Researcher: The target is a lipocalin-like domain-containing protein from the Pseudomonas fluorescens group: MKLTNPSQTLKPLVCELIGAWRLIEYSVVPLSSPTKHHPLGTRPEGLIIYEQHFMAVHIAGNPLATTAIARQPMAYSGHYTYDERNAVITHHIQLSTYEAWANTDQCRHISIEGNRLQLRSVNPITQDDQAVHATLVWEKQA

The starting binder is an antibody Fv: VH: QVQLVESGAEVKKPGSSVKVSCKASGGTFNKYTISWVRQAPGRGLEWMGRFIPLYSRANYAQNFPGRVTITADKSTSTVYMELRSLTSDDTAVYYCARAKLFSALDVWGQGTMVTVSS VL: AIRMTQSPSTLSASVGDRVTITCRASQTVGIDLAWYQQKPGKAPKLLIYDAVVLESGVPSRFSGSGSGTEFTLTISSLQPDDFATYYCQQYFGNLPRTFGQGTRLEIK

Predicted starting complex, target first:
């Protein structure tokens, strides 16, 4: 049997997920407008860490952002579960700087390719009373 | 301005191979993936695979098992698609197209007609 | 692979009409869906990405909607330049990309 390249080797995606990832893009698309925005600009800063049972994330705020939630840092942590079949990761949040998310489940569509990770909201999320789809792209630390 | 320029049309015999090139200009080669998409006359679009220059990796559609190889020469910003064991069913226009990772195909080459006839 | 099914396969309409084309995925693709326009002898052109976002330079009469498994492309007031074939395409996760079979929009 011949494998075509390393990216097609059968390997559990959870193994690729484990580690620390730096934020490289943060974008939102409001349901009220088909315009994509980058609330944290072109050089967002953040770190997400997955270990076997827990995850933690810290995203720096942008003081010049037009929305209040993007001006403040966002940090949360908890457990997670990963449905590889449907490409859904669920963050079971225990602690959150955004109180509305404490003790909630936040589902994300997940894509991993090499050292890149994309997390997209499954359902619209509320930011400053506006429903949006959020997309975060991360790069694994070398 | 970003452009993808493909190699010229080809006429091939059944059983042979074809290698189509796609030269990218006007952008950062490592920021984008290059996909190959073909279209038989009067038919729809069929994604064949892509090359990811940043990781030197390729992914392939399942319906070309072992017949497609996608490679690149980063020094010339050129991606190649080789299709082997040609049959008349492979007669099509072959497009290259680029996308950011995890995104849609925003720039397309002009297409390369490959005709397979005996 | 994720199967993408468009309806209708052919659509006849007049200039000024509101036109709706539907795309259905065999499993969720979230919002990882694009719409392309193709005219005879030309390469496809990206219209809509991320289900709803209008590509730069595309007229505002084009709009996209939907998420998950059901998506719609709408042309609010059809212009002569809009007679073409339209394709949806998913780019969900690490799965092979797939296109819908196409919808040919014809002048009535």
């Amino acid at each position: 049997m011949k494998l075509t390249n390393p990216s097609q080797t059968l390997k559990p995606l959870v193994c690729e997920l484990i580690g620390a990832w730096r934020l490289i893009e943060y974008s939102v698309v409001p349901l009220s407008s088909p315009t994509k925005h980058h609330p944290l600009g072109t050089r967002p800063e953040g770190l997400i860490i997955y270990e076997q049972h827990f995850m933690a994330v810290h995203i720096a705020g942008n003081p010049l952002a037009t929305t209040a939630i993007a001006r403040q840092p966002m940090a949360y942590s908890g457990h997670y579960t990963y449905d590889e079949r449907n490409a859904v990761i669920t963050h079971h949040i225990q602690l959150s700087t955004y109180e509305a998310w404490a003790n909630t489940d936040q589902c994300r569509h997940i894509s991993i390719e090499g050292n890149r990770l994309q997390l997209r909201s499954v359902n619209p999320i509320t930011q400053d009373d506006q429903a949006v789809h959020a997309t975060l792209v991360w790069e694994k630390q070398a | 301005q970003v452009q993808l320029v493909e190699s010229g049309a080809e006429v091939k015999k059944p059983g042979s191979s074809v290698k189509v090139s796609c030269k990218a200009s006007g952008g950062t080669f490592n920021k984008y993936t290059i996909s190959w998409v073909r279209q038989a006359p009067g038919r729809g679009l069929e994604w064949m695979g892509r090359f990811i220059p940043l990781y030197s990796r390729a992914n392939y559609a399942q319906n070309f098992p072992g017949r497609v190889t996608i490679t690149a020469d980063k020094s010339t910003s050129t991606v190649y698609m080789e299709l082997r064991s040609l049959t008349s069913d492979d007669t099509a226009v072959y497009y290259c197209a680029r996308a950011k990772l995890f995104s849609a195909l925003d720039v397309w080459g002009q297409g390369t007609m490959v005709t397979v006839s005996s | 692979a994720i199967r993408m099914t468009q309806s209708p396969s052919t659509l006849s309409a007049s200039v000024g009409d509101r036109v709706t084309i539907t795309c259905r995925a065999s499993q969720t693709v979230g919002i990882d869906l694009a719409w392309y326009q193709q005219k005879p002898g030309k390469a496809p052109k990206l219209l809509i990405y991320d289900a709803v976002v209008l590509e730069s330079g595309v007229p505002s009469r084009f709009s996209g909607s939907g998420s998950g498994t059901e998506f719609t492309l709408t042309i609010s007031s059809l212009q002569p330049d809009d007679f073409a074939t339209y394709y949806c395409q998913q780019y969900f996760g690490n799965l092979p990309r797939t296109f819908g079979q196409g919808t040919r929009l014809e002048i009535k």

Where do they meet?

Modeller: Every structure and outcome here is computed, not measured. Numbering runs sequentially along each chain; H: and L: mark the antibody's heavy and light chains, and unprefixed residues are the target's.

The site is mostly strands and neighbouring loops. H:Arg50 and H:Arg57 form salt bridges with Glu113, while H:Phe102 lies across Ser111, Glu113 and Arg116 to Gln118. L:Asp32 and L:Asp50 pair with Arg120, and L:Phe92 rests on Ala87 and His109. This design is our first reference.

Researcher: Explain what L:N94T does to binding.

Modeller: It is predicted to impair binding. L:Asn94, in CDR-L3, hydrogen-bonds to the backbone of Ile112. Threonine is shorter and branched and may not reach, though the mutant has no reliable pose to check.

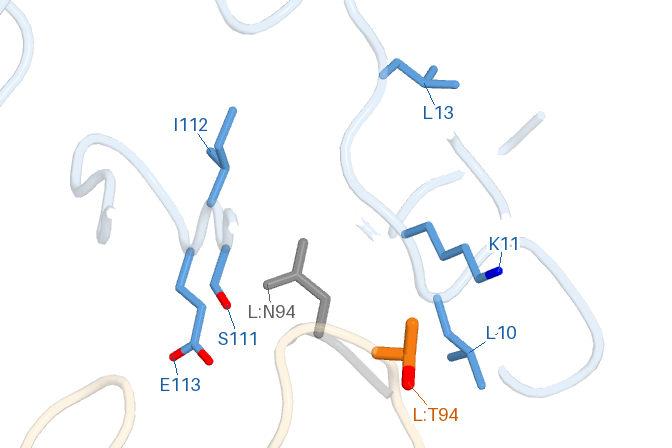
L:N94T near Ser111, Ile112 and Glu113, with the old side chain gray, the new one orange and target residues blue. In every panel, a dashed line is a polar contact in that particular model; the discussion ignores those that don't recur across predictions.

Researcher: Give me a call on L:G30F, L:I31V and L:D50Y: keep, cut, or indifferent?

Modeller: Cut; predicted binding worsens. In the reference, L:Gly30 grazes His109, L:Ile31 packs against Arg120 and His133, and L:Asp50 bridges to Lys36 and Arg120. Losing that charge could be costly, but the mutant cannot be placed with confidence and the changes are inseparable.

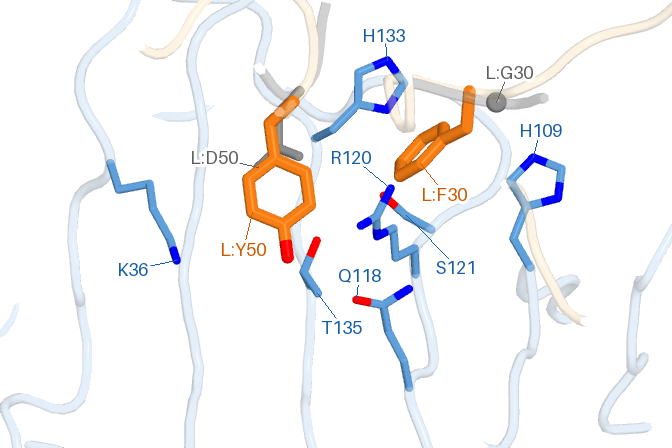
L:G30F and L:D50Y with Lys36, His109, Arg120 and His133.

Researcher: Is binding diminished with H:I52R, L:V52L and L:L54I?

Modeller: Yes, the prediction is weaker. H:Ile52 originally sits against Glu113, L:Val52 against Pro34, and L:Leu54 just brushes Pro34. Arginine might seem a natural partner for Glu113, but two already serve it. With the pose uncertain, the cause stays open.

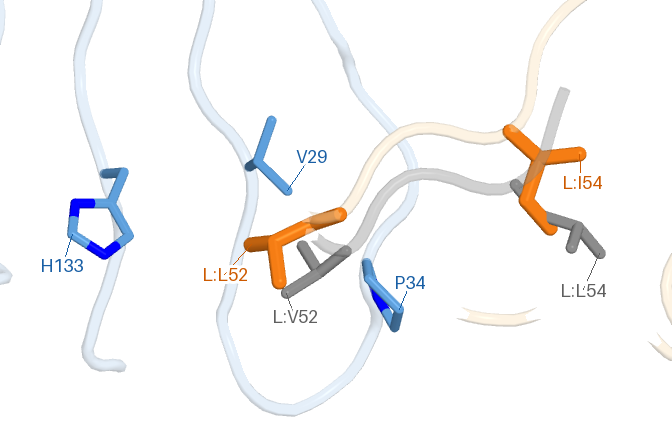
L:V52L and L:L54I with Val29, Pro34 and His133.

Researcher: Label the mutant with H:K31Y and H:S103Y as gain, loss, or neutral.

Modeller: A predicted loss. Neither original residue touches the target consistently, and no dependable pose emerges with the tyrosines, so contacts do not explain it.

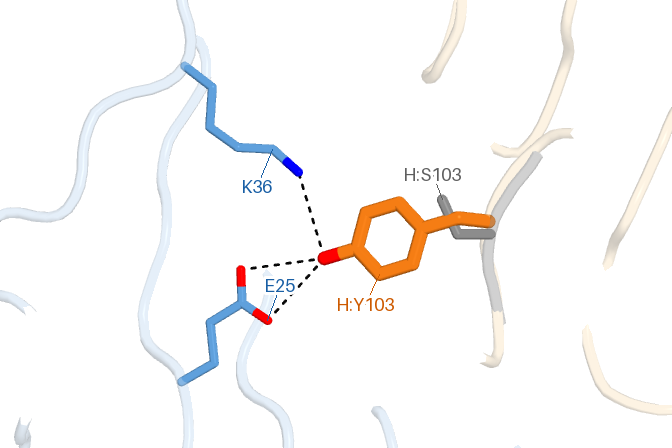
H:S103Y with Glu25 and Lys36.

Researcher: What does H:Y55N do to binding?

Modeller: It greatly enhances predicted binding and becomes the reference. In CDR-H2, H:Tyr55 packs and hydrogen-bonds with Asn115; the smaller asparagine lies against Gly114 instead, and the pose shifts. H:Arg50 now packs on Glu113, and H:Phe102 gains a backbone hydrogen bond to that residue. L:Asp50 loses Lys36 and H:Arg57 approaches the like-charged Lys11, but removing the ring apparently lets the heavy chain settle better around Glu113.

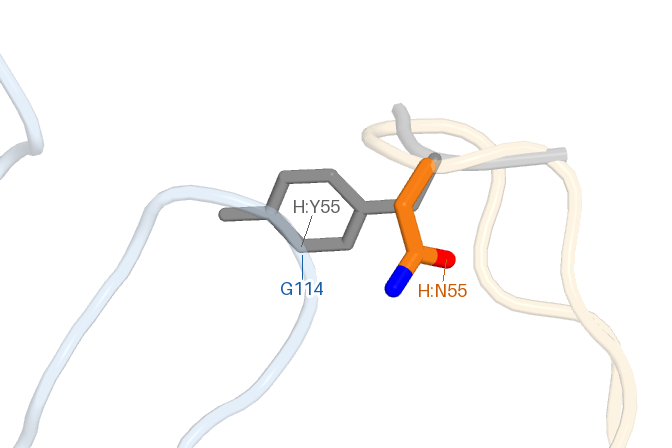
H:Y55N beside Gly114, with the old binder laid onto the new pose.

Researcher: Your call on L:V52I, L:G93P and L:L95Y?

Modeller: Keep; predicted binding improves, and all three enter the reference. L:Ile52 reaches Val29 as well as Pro34. L:Pro93 packs against Ala87, Ile110 and Ser111, which glycine only skims, and may stiffen CDR-L3. L:Tyr95 hydrogen-bonds to the Arg85 backbone, where leucine has no stable contact.

The pose moves again: L:Asn94 trades its Ile112 bond for bonds to Tyr82 and the Glu84 backbone, and H:Arg57 leaves Lys11. No single change can take the credit.

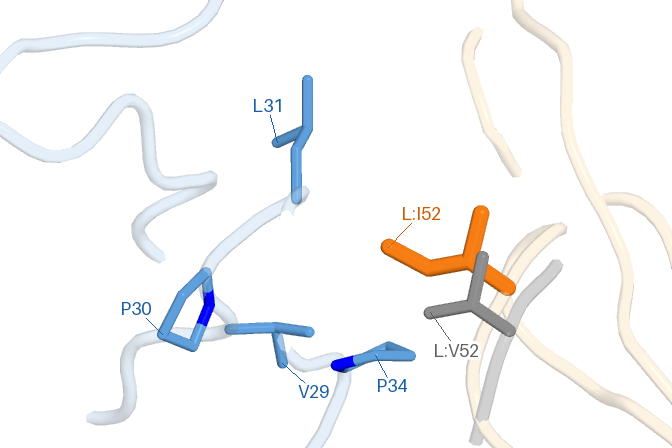
L:V52I with Val29, Pro30, Leu31 and Pro34.

Researcher: Do H:N55T and H:L101K diminish binding?

Modeller: Yes, sharply, in the prediction. Threonine keeps little of the asparagine's contact with Gly114. In CDR-H3, lysine still lies against Arg116 as leucine does, but brings a positive charge beside it. Repulsion is plausible, though either change could contribute.

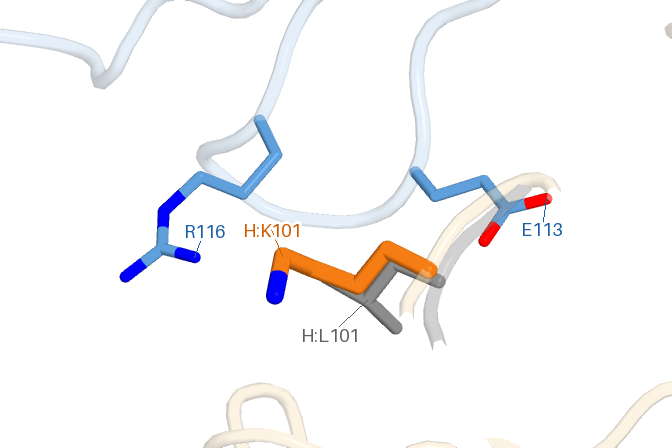
H:L101K with Glu113 and Arg116.

Researcher: Gain, loss, or neutral for H:R50K, H:F102S and L:P93Y?

Modeller: A large predicted loss, without a trustworthy pose. Three contacts are altered at once: the H:Arg50 salt bridge to Glu113, the broad H:Phe102 packing, and the fit of L:Pro93 against Ala87, Ile110 and Ser111. Serine is unlikely to cover what a phenyl ring does, but its share is unknown.

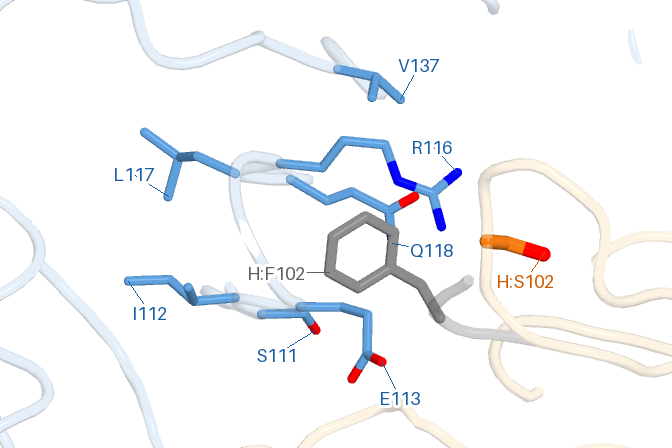
H:F102S with Ser111 to Glu113 and Arg116 to Gln118.

Researcher: Explain the effect of L:F92Y.

Modeller: It severely impairs predicted binding. L:Phe92 nestles against Asn86, Ala87 and His109, and one added hydroxyl leaves the antibody without a convincing placement. Perhaps there is no room or hydrogen-bond partner for it.

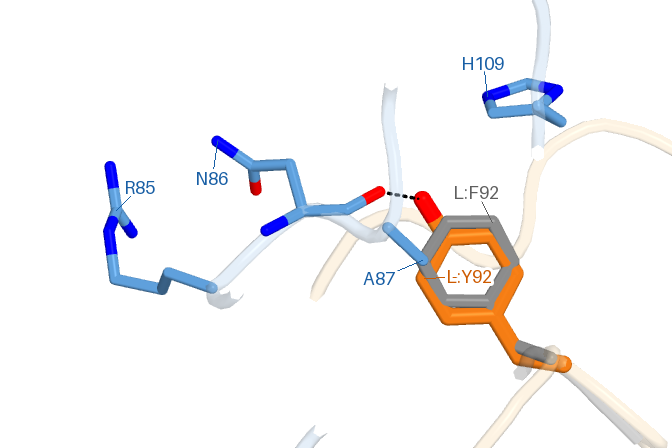
L:F92Y with Asn86, Ala87 and His109.

Researcher: Keep or cut H:L54S with H:L101I?

Modeller: Cut; modelled binding worsens. H:Leu54 packs against Gly114 and Arg116, whereas serine only grazes Gly114 and Asn115. H:Ile101 contacts Glu113 in place of Arg116, and the H:Phe102 backbone bond disappears. Both leucines lean on Arg116, so uncovering it may be the cost.

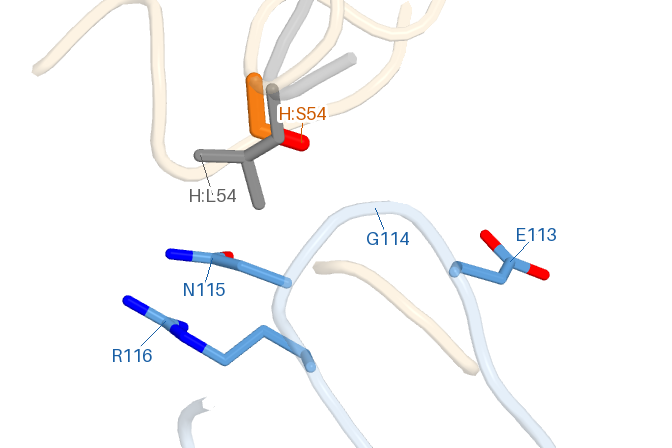
H:L54S with Glu113, Gly114, Asn115 and Arg116.

Researcher: Is binding diminished by H:F102W with L:Y49R?

Modeller: Yes, it is predicted to fall steeply, and the pose is unresolved. Tryptophan may be too bulky for the strand surface under H:Phe102. However, the framework residue L:Tyr49 lightly touches Lys36, and arginine there could be repelled.

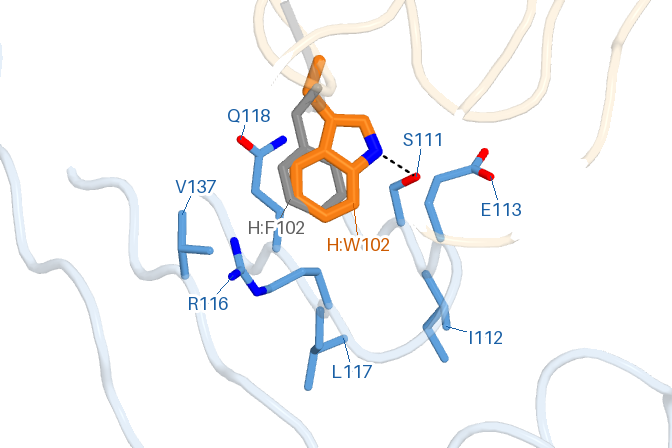
H:F102W with Ser111, Glu113, Arg116 and Gln118.

Researcher: How would you label L:F92N?

Modeller: A large computed loss. Asparagine holds none of the ring's contacts with Asn86, Ala87 and His109. The pose shifts, L:Asn94 replaces L:Pro93 against Ala87 and loses its Glu84 bond, and H:Phe102 loses its backbone bond. Taken with the tyrosine result, this suggests the spot needs a nonpolar ring of about phenylalanine's size.

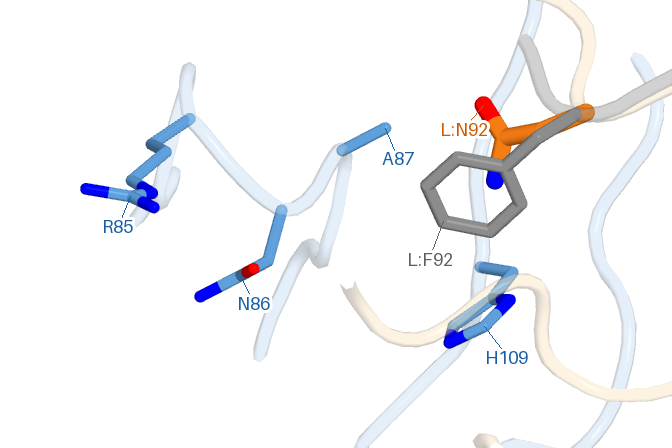
L:F92N with Arg85, Asn86, Ala87 and His109.

Researcher: What do H:L101R, H:F102M and L:Y49R do?

Modeller: They greatly impair predicted binding, leaving no credible pose. The arginines replace residues next to Arg116 and Lys36, risking repulsion at both, while flexible methionine replaces the flat ring spanning Ser111 to Gln118. These are possible causes, none tested alone.

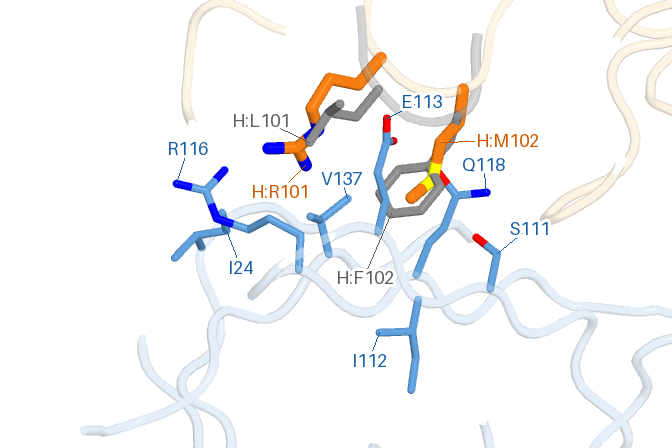
H:F102M and H:L101R with Ser111, Glu113, Arg116 and Gln118.

Researcher: Give me a call on L:Y95R with L:R97L.

Modeller: Cut; predicted binding worsens greatly. L:Arg95 retains the tyrosine's bond to the Arg85 backbone, but L:Leu97 gives up the salt bridge that L:Arg97 makes with Glu113 in the reference. The L:Asn94 bonds to Tyr82 and Glu84 and the H:Phe102 backbone bond also go. The missing bridge is a reasonable suspect, though not isolated.

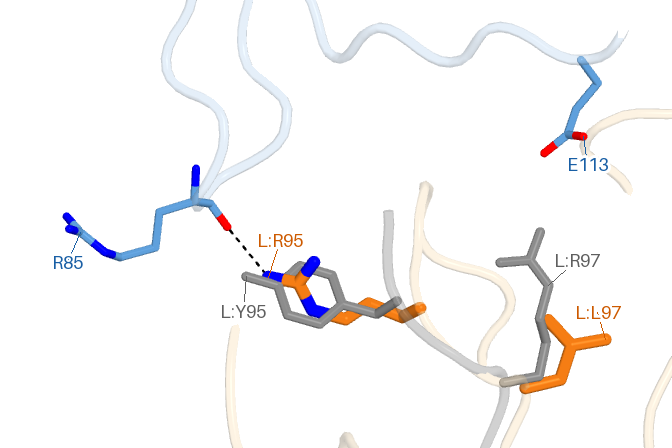
L:Y95R and L:R97L with Arg85 and Glu113.

Researcher: Do H:K100E and L:D32F diminish binding?

Modeller: No; predicted binding is enhanced, and both join the reference. In CDR-L1, L:Phe32 exchanges the aspartate's salt bridge with Arg120 for packing against Arg120 and His109. Aromatic rings suit the flat faces of those side chains, and L:Asp50 still supplies a countercharge. H:100 makes no lasting contact with either side chain, but could act indirectly.

H:Asn55 also leaves Gly114 to hydrogen-bond with Glu113, and H:Leu101 adds Glu113 packing, while H:Phe102 loses its backbone bond and Leu117 contact.

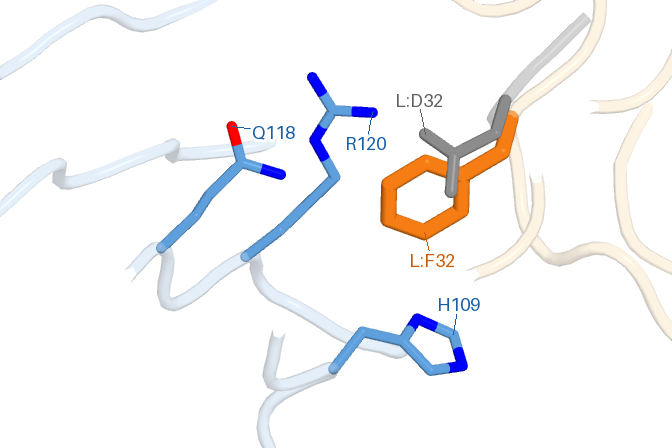
L:D32F with His109, Gln118 and Arg120.

Researcher: Gain, loss, or neutral for H:I52V, H:L101E and L:F32Y?

Modeller: A predicted loss, despite new bonds. H:Glu101 forms a salt bridge with Arg116, L:Tyr32 keeps the ring's packing and bonds to Gln118, and L:Asn94 regains Glu84. But H:101 stops packing on Glu113, the light touch of H:52 moves from Glu113 to Gly114, and H:Asn55 loses its Glu113 bond. Loosening that cluster may outweigh the additions.

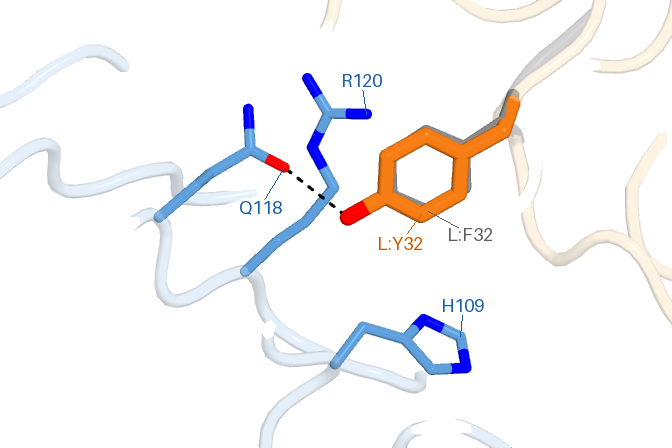
L:F32Y with His109, Gln118 and Arg120.

Researcher: Which design comes out best overall?

Modeller: The one carrying H:Y55N, H:K100E, L:D32F, L:V52I, L:G93P and L:L95Y. It is predicted to bind far better than the start, with a confidently modelled interface: VH: QVQLVESGAEVKKPGSSVKVSCKASGGTFNKYTISWVRQAPGRGLEWMGRFIPLNSRANYAQNFPGRVTITADKSTSTVYMELRSLTSDDTAVYYCARAELFSALDVWGQGTMVTVSS VL: AIRMTQSPSTLSASVGDRVTITCRASQTVGIFLAWYQQKPGKAPKLLIYDAIVLESGVPSRFSGSGSGTEFTLTISSLQPDDFATYYCQQYFPNYPRTFGQGTRLEIK

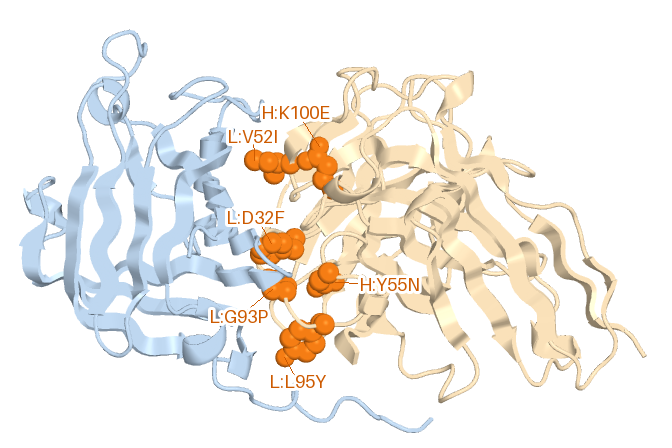
The whole final complex, with the target pale blue, the binder pale orange and side chains that differ from the start as orange spheres.

Researcher: What does this target want from a binder?

Modeller: The predictions favor surrounding Glu113 with a positive partner at H:Arg50, a compact polar H:Asn55, and hydrophobic packing from H:Leu101 and H:Phe102. The leucines at H:54 and H:101 cover Arg116. On the light chain, they favor phenylalanines at L:92 and L:32 around His109, with L:Phe32, L:Ile31 and the acidic L:Asp50 meeting Arg120. L:Ile52 covers Val29 and Pro34, L:Pro93 fits against Ala87 and Ser111, and L:Tyr95 bonds to the Arg85 backbone. Only the preferences at H:55, L:92 and L:94, where asparagine beats threonine, rest on single changes.

The predictions argue against tyrosine at H:55, polar substitutions at L:92 and, less directly, replacing H:Phe102 or putting positive charge beside Arg116 or Lys36. They also discourage adding hydrogen bonds or salt bridges at the expense of the fit around Glu113.